# Exploring an antibody interface with an MmcQ/YjbR family protein

The target was an MmcQ/YjbR family DNA-binding protein from Bacillales.

Target sequence: MEDILKEYCKSLLGATYDFQVDWNADRFHVGGKIFAMLSSNQNSQKYITLKCDPVESEELQEVYKGSIIPGYHMNKTHWITVYYESDLSVEFIQKLIGCSYELIFGKLTKRMQNNIRKMGEL

Starting antibody Fv, with heavy (HC) and light (LC) chains each numbered sequentially: VH: EVQLVESGGGLVQPGRSLRLSCTTSGFTFNDYFISWFRQAPGKGLEWVGFIRNKANGGTAEYAAFVKGRFTISRDDSRSIAYLQMTSLKPEDTAVYYCSRLSPGYNRFDYWGQGTLVTVSS VL: DILMTQTPLSLSVTPGQPASISCKSSQSVDPRRPLNLFYWYLQKPGQSPQLLIYEISNRYSGVPERFSGSGSGTDFTLKIRRVEAEDVGVYYCMQLRKLLATFGQGTKVEIK

This is the structural model for those sequences.
Amino acid sequence: MEDILKEYCKSLLGATYDFQVDWNADRFHVGGKIFAMLSSNQNSQKYITLKCDPVESEELQEVYKGSIIPGYHMNKTHWITVYYESDLSVEFIQKLIGCSYELIFGKLTKRMQNNIRKMGEL
Amino acid sequence: EVQLVESGGGLVQPGRSLRLSCTTSGFTFNDYFISWFRQAPGKGLEWVGFIRNKANGGTAEYAAFVKGRFTISRDDSRSIAYLQMTSLKPEDTAVYYCSRLSPGYNRFDYWGQGTLVTVSS
Amino acid sequence: DILMTQTPLSLSVTPGQPASISCKSSQSVDPRRPLNLFYWYLQKPGQSPQLLIYEISNRYSGVPERFSGSGSGTDFTLKIRRVEAEDVGVYYCMQLRKLLATFGQGTKVEIK
Repeated sequence: MEDILKEYCKSLLGATYDFQVDWNADRFHVGGKIFAMLSSNQNSQKYITLKCDPVESEELQEVYKGSIIPGYHMNKTHWITVYYESDLSVEFIQKLIGCSYELIFGKLTKRMQNNIRKMGEL
Repeated sequence: EVQLVESGGGLVQPGRSLRLSCTTSGFTFNDYFISWFRQAPGKGLEWVGFIRNKANGGTAEYAAFVKGRFTISRDDSRSIAYLQMTSLKPEDTAVYYCSRLSPGYNRFDYWGQGTLVTVSS
Repeated sequence: DILMTQTPLSLSVTPGQPASISCKSSQSVDPRRPLNLFYWYLQKPGQSPQLLIYEISNRYSGVPERFSGSGSGTDFTLKIRRVEAEDVGVYYCMQLRKLLATFGQGTKVEIK
């Protein structure tokens, strides 16, 4: 599943990648801002951390107790951590990735958004 | 093949109790939430409640009108879910269905055939 | 709470003709929100409900291409391009909010 999620993050328009050594984390950016981060916890449980609307974040954590928790290393109100080696489907996690991307993209300047859209026209 | 089979319906007097069973096969029961629905004769579908799997907390949620009178439980070792109904009223007369819900897909894709509960004096 | 209103409540269709069913929700649906989702179900005579359309417009496995769903916000439509005899039954829209399901009243489709 990890490779599928990474490939999905890379496929989003204007997505770029780096590796953060101190967090041992694969990070994906749009317009220079993180929208997804993949790593493992101390028990080798694999996770993805994503931006989320605060209301949606509370609801996801309520519904999926234990699989979705407040985001590691990030603002706990606006970020969630998803343990994707769970009963959650790849399709559902990709939807969460898409939501995170759209939230980050929407906070970019209008000029940056337009530059990124032009990449899809080439 | 995926199967859910409801049982335990019948004729009961108002104020009595009844336990319905949802016996499942053909899928990994422990990966799914189980939801109960009902349909009064000649009426539409109505959600009753659901129970989470253990991985997602193992707790139940209920529609406002049935909370306090009904209890949903599950036996993961036998792959069976239950609807315990108490203080039954004539308006609880319905066909009761169980359905599975994948926590990742959020779909009620398979339903049982239903079991009729008639509450009448 | 959510209120789902279907129109018409009954529809009589000549075989091979199109059918269209509308559903209005009191609460807006955004397909990009993971816990606020919209569905269509069919209940054939004497049968349990069966899933037709999930997340507004996606046909469930085995559902013929003649079925299509569309809509946004509060207004949703199910279309059957050419109605067949096997399509008779009651059609329900359903909104799933935090896994709590709310159904419309149903639309009965008959062949005339």

The structures and binding effects described here, however plausible, were computed rather than measured.

## Step 1: HC N56V, HC R107Y and LC L99I

HC N56 in CDR-H2 rested against target Y64 and hydrogen-bonded to target D87. HC R107 formed a salt bridge with target E91, and LC L99 touched target V63.

Set against the starting design, the variant was predicted to bind less well and was dropped. The Y64 and V63 packing survived, but the polar links from HC 56 and 107 vanished. Valine's inability to hydrogen-bond with D87 may have contributed.

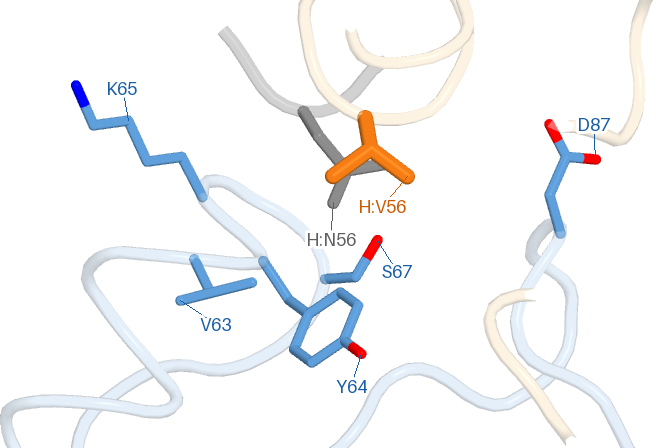
HC N56V is shown with the old side chain gray, the new one orange, and target residues including Y64 and D87 blue. Each close-up shows one of several predicted models, with close polar atoms joined by dashes; some don't hold up in repeat predictions, and the text doesn't count them.

## Step 2: HC T59L, LC Y54H and LC K98D

HC T59 grazed target K65, and framework residue LC Y54 grazed target E91. LC K98 in CDR-L3 lay against target E59 and paired with target E62.

Predicted binding fell sharply, and the variant was discarded. It could not be placed reliably on the target. Repulsion between aspartate and the neighboring glutamates was a plausible cause, although that substitution was not isolated.

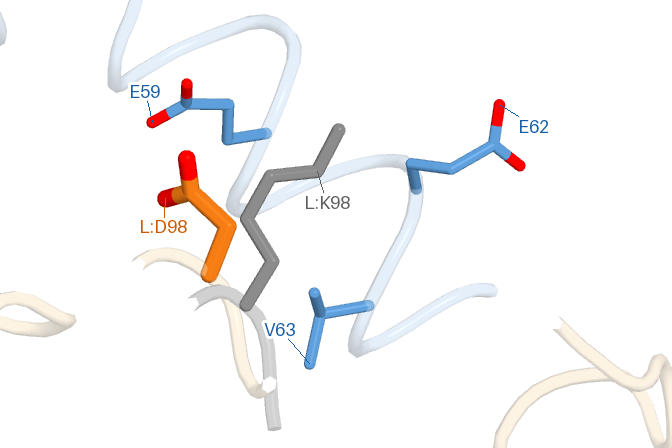
LC K98D is shown with target E59, E62 and V63.

## Step 3: LC L35V

LC L35 in CDR-L1 nestled among target E59, L60, V63 and Y64.

Modelled affinity diminished, so leucine stayed. Valine reached only Y64, and the salt bridges from HC R107 to target E91 and from LC R97 to target E59 disappeared. The shorter side chain probably filled this largely nonpolar patch poorly.

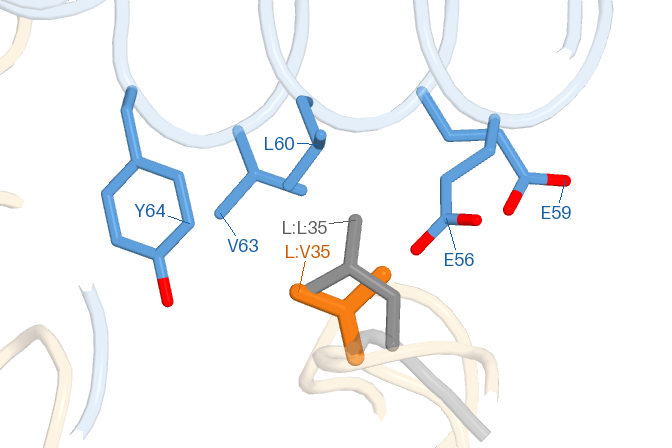
LC L35V is shown with target E59, L60, V63 and Y64.

## Step 4: LC L35I and LC K98R

These substitutions altered the same leucine and the lysine beside target E59 and E62.

Compared with the working design, the variant had inferior predicted binding and was set aside. LC I35 traded target V63 for F92, LC R98 formed salt bridges with E59 and E62, and LC P34 lost target L60. Isoleucine, like valine, branches near the backbone and may have fitted awkwardly, though the arginine could also have mattered.

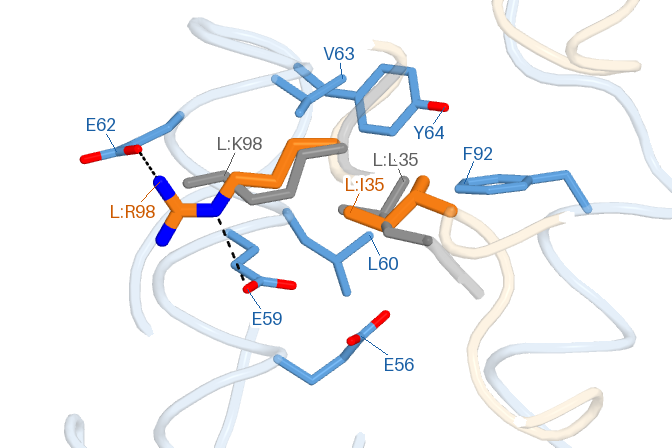
LC L35I and K98R are shown with target E59, L60, E62, V63 and F92.

## Step 5: HC G104H

HC G104 in CDR-H3 made a backbone hydrogen bond to target S89.

With histidine, computed binding dropped steeply, and glycine was kept. No dependable model of the complex emerged. Glycine needs little room and permits unusual backbone angles, and the loop may have relied on either property.

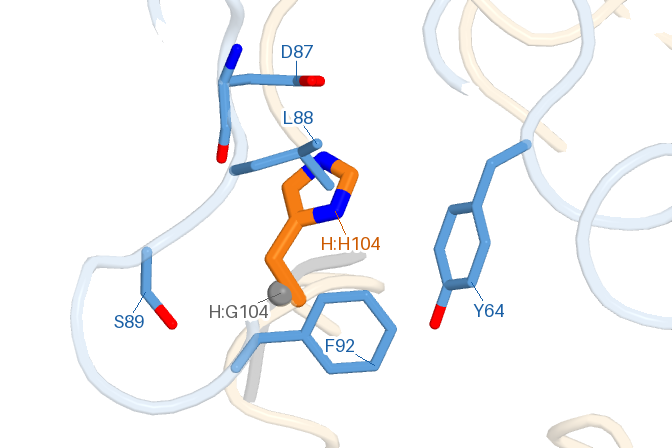
HC G104H is shown with target Y64, D87, S89 and F92.

## Step 6: LC P31S and LC E55R

LC P31 brushed target K95. LC E55 in CDR-L2 formed a salt bridge with that lysine while lying near the like-charged target E91.

Predicted affinity declined, and neither substitution was retained. LC S31 gained a backbone hydrogen bond to K95, but LC R55 hardly reached E91. The charge reversal seemingly gave up a useful pairing without replacing it, and removing proline may also have loosened CDR-L1.

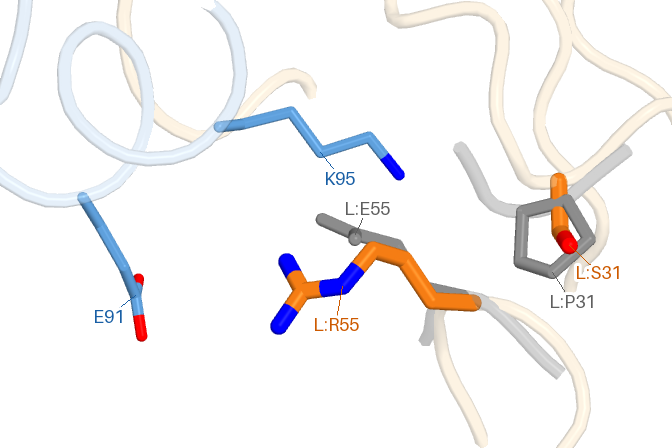
LC E55R and P31S are shown with target E91 and K95.

## Step 7: HC R107H

HC R107 in CDR-H3 paired with target E91.

The variant's modelled binding was about level with that of the working design, which stayed unchanged. Histidine made no lasting target contact, while HC Y105 gained a hydrogen bond to E91. Either the salt bridge was worth little or the new bond compensated.

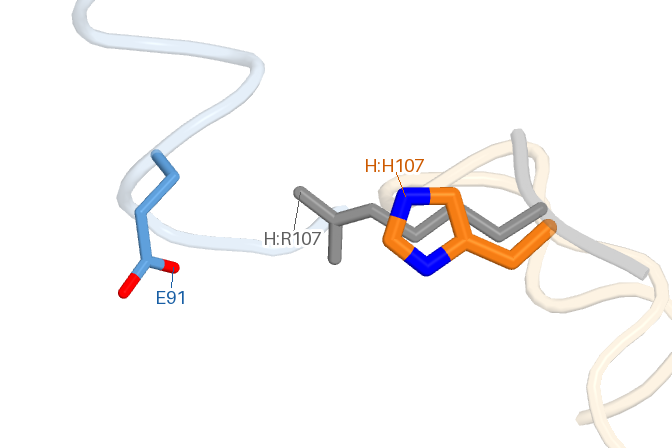
HC R107H is shown with target E91.

## Step 8: HC F33D and HC G104N

HC F33 in CDR-H1 lightly touched target V63, and the HC G104 backbone bonded to target S89.

Predicted binding went far down, and the pair was rejected. There was no trustworthy structure to inspect. The result fitted a need for glycine at HC 104, but placing a charge beside nonpolar V63 could also have been costly.

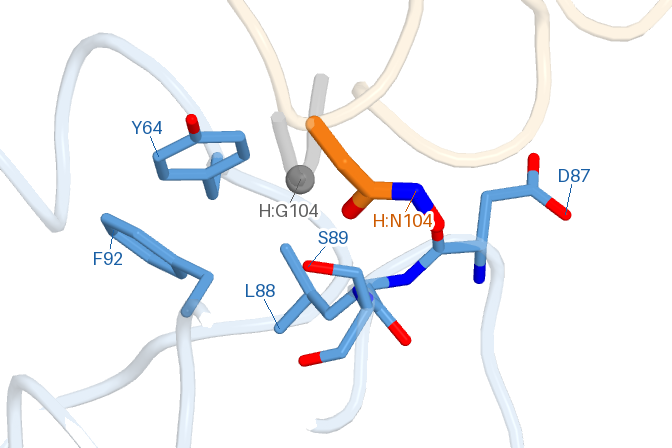
HC G104N is shown with target Y64, D87, S89 and F92.

## Step 9: LC K98L

LC K98 lay along target E59 and formed a salt bridge with target E62.

Computed affinity was roughly retained, and the working design kept lysine. Leucine preserved the E59 packing without the salt bridge, while HC P103 and LC R33 shed some contacts. A positive charge therefore appeared dispensable here, perhaps because exposed ion pairs compete with water.

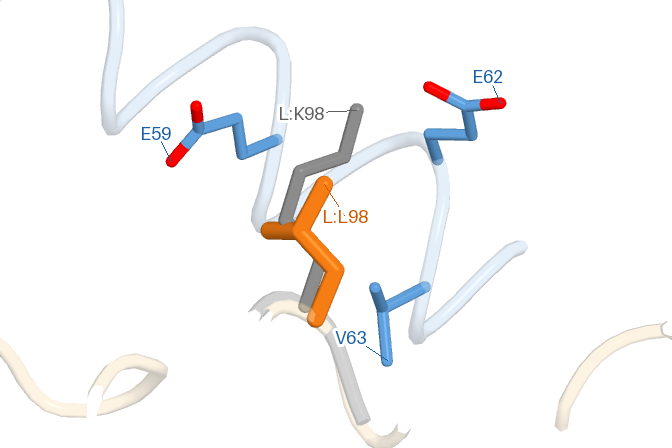
LC K98L is shown with target E59, E62 and V63.

## Step 10: LC L35R

LC L35 occupied the patch formed by target E59, L60, V63 and Y64.

Against the working design, predicted binding was far inferior, and arginine was not adopted. The binding arrangement was left uncertain. Burying a charge among nonpolar side chains probably cost more than nearby E59 could repay.

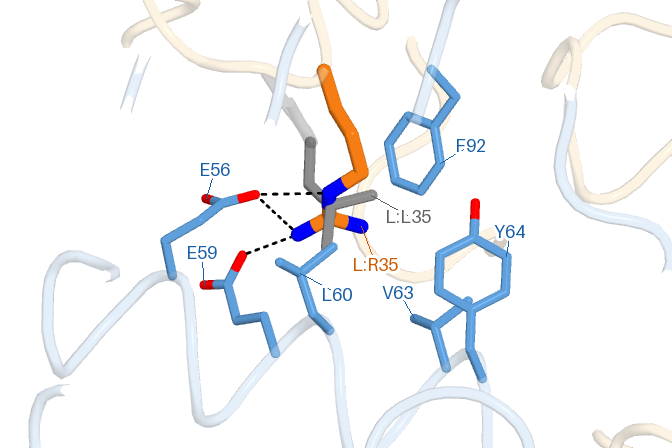
LC L35R is shown with target E59, L60, V63 and Y64.

## Step 11: HC Y105R

HC Y105 in CDR-H3 leaned on target S89 and E91.

Predicted binding went up, and HC Y105R entered the working design. Arginine kept the S89 packing, while backbone hydrogen bonds from HC P103 to target Y64 and from HC G104 to S89 were lost. These contacts did not explain the gain, though general attraction to the acidic surroundings might have.

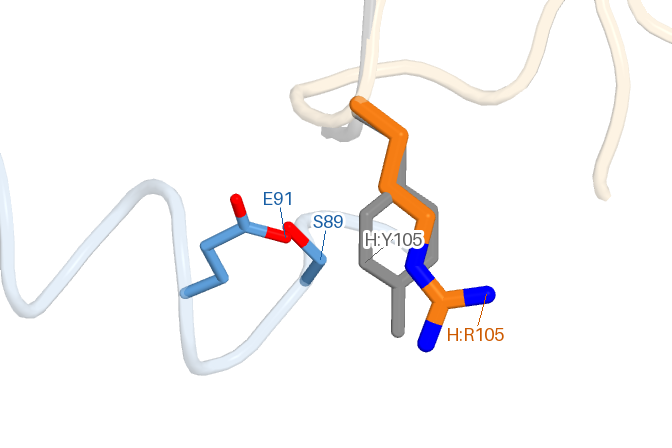
HC Y105R is shown with target S89 and E91.

## Step 12: HC F33I, LC P34V and LC L99V

HC F33 now contacted target Y64, LC P34 sat against target F92 and L96, and LC L99 met target V63.

Modelled affinity was greatly diminished, and the set was discarded. LC V34 added target K95 packing and a backbone hydrogen bond to target E56. However, HC I33 lacked any steady contact, LC V99 only skimmed V63, and LC L35 lost V63. Poorer packing around V63 and Y64 may have outweighed the gains.

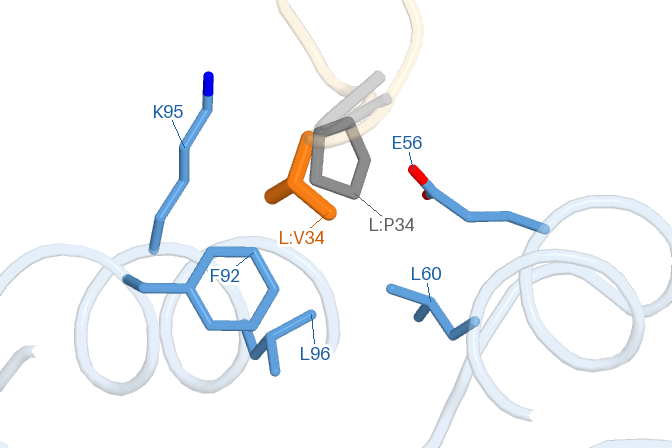
LC P34V is shown with target E56, F92, K95 and L96.

## Step 13: HC N56R, HC G57E and LC L35F

HC N56 touched target Y64 and hydrogen-bonded to target S67 and D87, while HC G57 grazed target K65. LC L35 lay among target E59, L60, V63 and Y64.

The variant's predicted binding was superior, and it became the working design. HC R56 kept Y64 and S67, reached K65 and formed a salt bridge with D87, whereas HC E57 made no stable contact. LC F35 kept leucine's partners, and nearby LC R32 paired with target E102. Charge pairing and fuller aromatic packing were both plausible contributors, but their effects could not be separated.

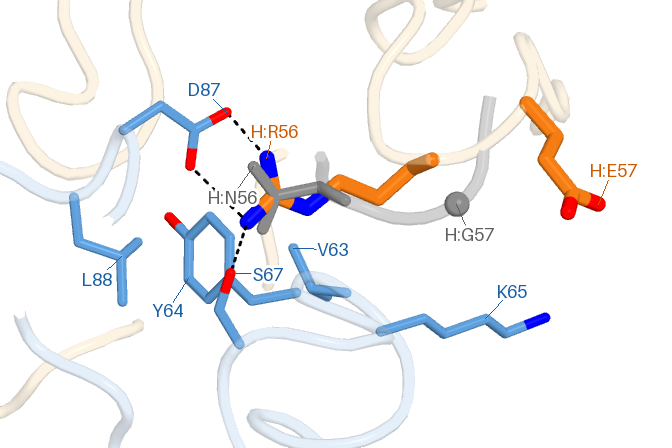
HC N56R and G57E are shown with target Y64, K65, S67 and D87.

## Step 14: HC R52Y, LC R32D and LC E55Q

HC R52 hydrogen-bonded to the backbone of target V63. LC R32 and LC E55 formed salt bridges with target E102 and K95, respectively.

Computed binding fell heavily, leaving the working design unchanged. No reliable complex was obtained. Aspartate may have repelled E102, glutamine could not preserve an ion pair, and tyrosine may have missed the backbone bond.

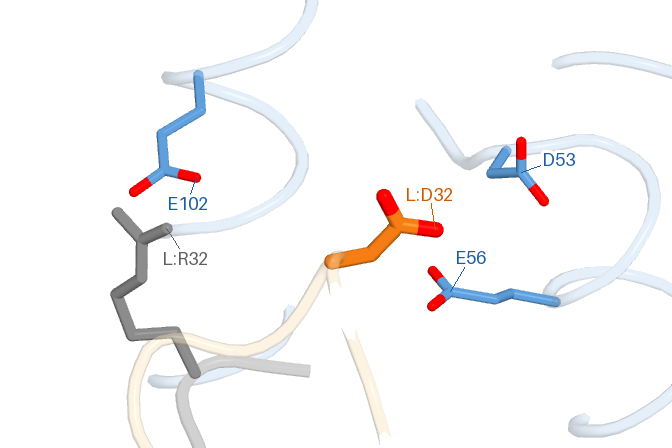
LC R32D, overlaid on the earlier design's pose, is shown with target D53, E56 and E102.

## Step 15: HC A55L and LC R33G

HC A55 scarcely met target D87. LC R33 paired with target E56 and rested on target C99.

Predicted affinity held about steady, and the substitutions were not carried forward. Both new residues made only glancing contacts. HC R52 and R56 gained hydrogen bonds to the target backbone, while LC P31 and R32 lost their polar links, so gains and losses may have balanced.

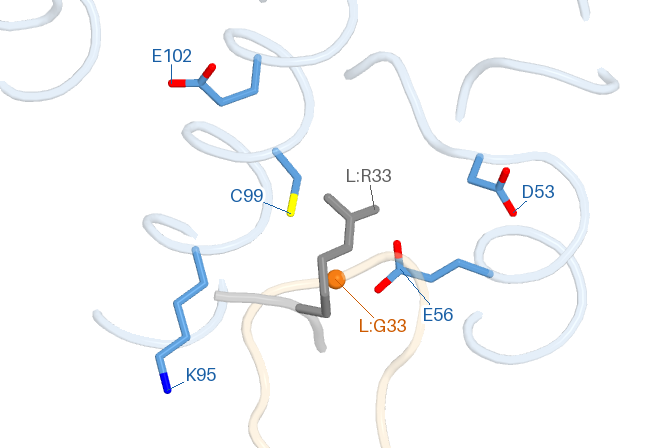
LC R33G is shown with target E56, K95, C99 and E102.

## Step 16: HC A55K and LC P34A

HC A55 sat at the fringe near target D87, while LC P34 contacted target E56, L60, F92 and L96.

Set against the working design, the variant was predicted to bind better and replaced it. HC K55 only brushed target S67, S86 and D87. LC A34 made a backbone hydrogen bond to E56 and touched target L96 and C99, and HC G104 regained its bond to target S89. Unlike proline, alanine has a backbone NH to donate, which may have helped, as may lysine's charge near D87. Neither was tested alone.

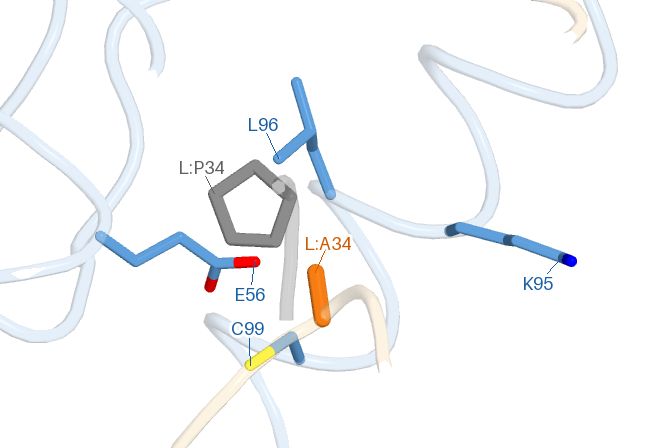
LC P34A is shown with target E56, K95, L96 and C99, with the earlier binder overlaid on the variant's pose.

## Step 17: HC F33L, HC K55S and HC R56D

HC F33 grazed target V63, and HC K55 skirted target S67, S86 and D87. HC R56 engaged target Y64 and S67 and paired with D87.

Predicted binding went down steeply, and the set was rejected. The variant had no well-defined placement. Aspartate facing D87 probably turned attraction into repulsion, although the other substitutions may have shared the blame.

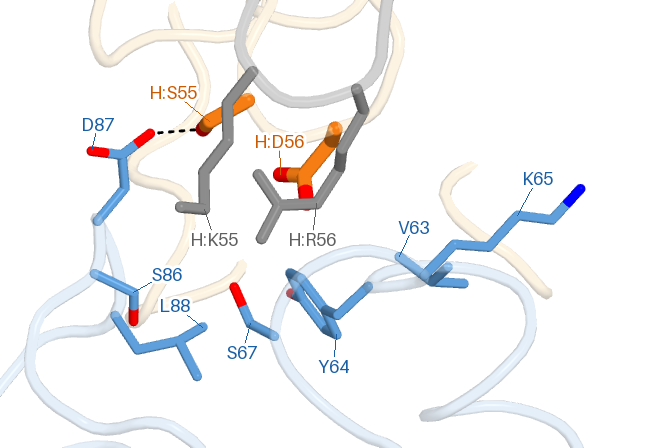
HC R56D and K55S are shown with target Y64, S67, S86 and D87.

## The final design and what the target wants

The best design came from step 16 and carried HC A55K, N56R, G57E and Y105R with LC P34A and L35F. It was predicted to bind far better than the start, and its interface was modelled with confidence.

Final sequences: VH: EVQLVESGGGLVQPGRSLRLSCTTSGFTFNDYFISWFRQAPGKGLEWVGFIRNKKREGTAEYAAFVKGRFTISRDDSRSIAYLQMTSLKPEDTAVYYCSRLSPGRNRFDYWGQGTLVTVSS VL: DILMTQTPLSLSVTPGQPASISCKSSQSVDPRRAFNLFYWYLQKPGQSPQLLIYEISNRYSGVPERFSGSGSGTDFTLKIRRVEAEDVGVYYCMQLRKLLATFGQGTKVEIK

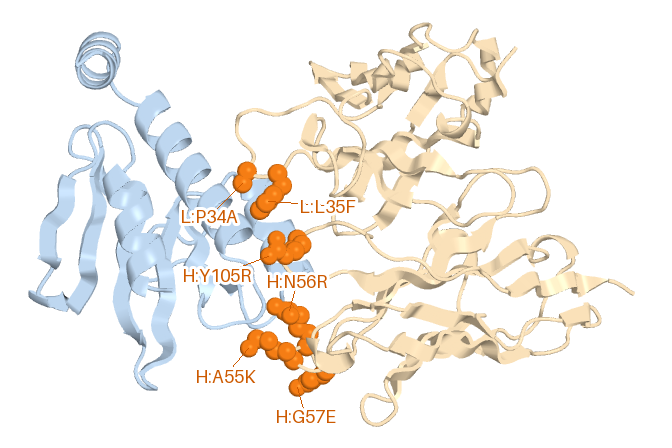
The final complex is shown with the target pale blue, the binder pale orange and the substituted side chains as orange spheres.

The predictions favored a nonpolar center bordered by positive charges. At LC 35 they preferred leucine or phenylalanine to valine, isoleucine or arginine, with phenylalanine finally settling against target L60, F92, K95 and L96. Beside it, the small LC A34 offered its backbone to target E56, while LC L99 covered target V63.

Along the acidic border, they favored arginine at HC 105, the only improvement isolated by itself, which ultimately paired with target E91. The favored design also matched HC R56 with target D87 and LC E55 with target K95, and it kept glycine at HC 104. Some salt bridges seemed optional, since variants lacking HC R107, LC K98 or LC R33 retained their predicted affinity.

The predictions argued most directly against enlarging HC G104 and against shrinking or charging LC 35. On the weaker evidence of combined substitutions, they also discouraged replacing HC F33 or placing acidic side chains at HC 56, LC 32 or LC 98, opposite the target's own carboxylates.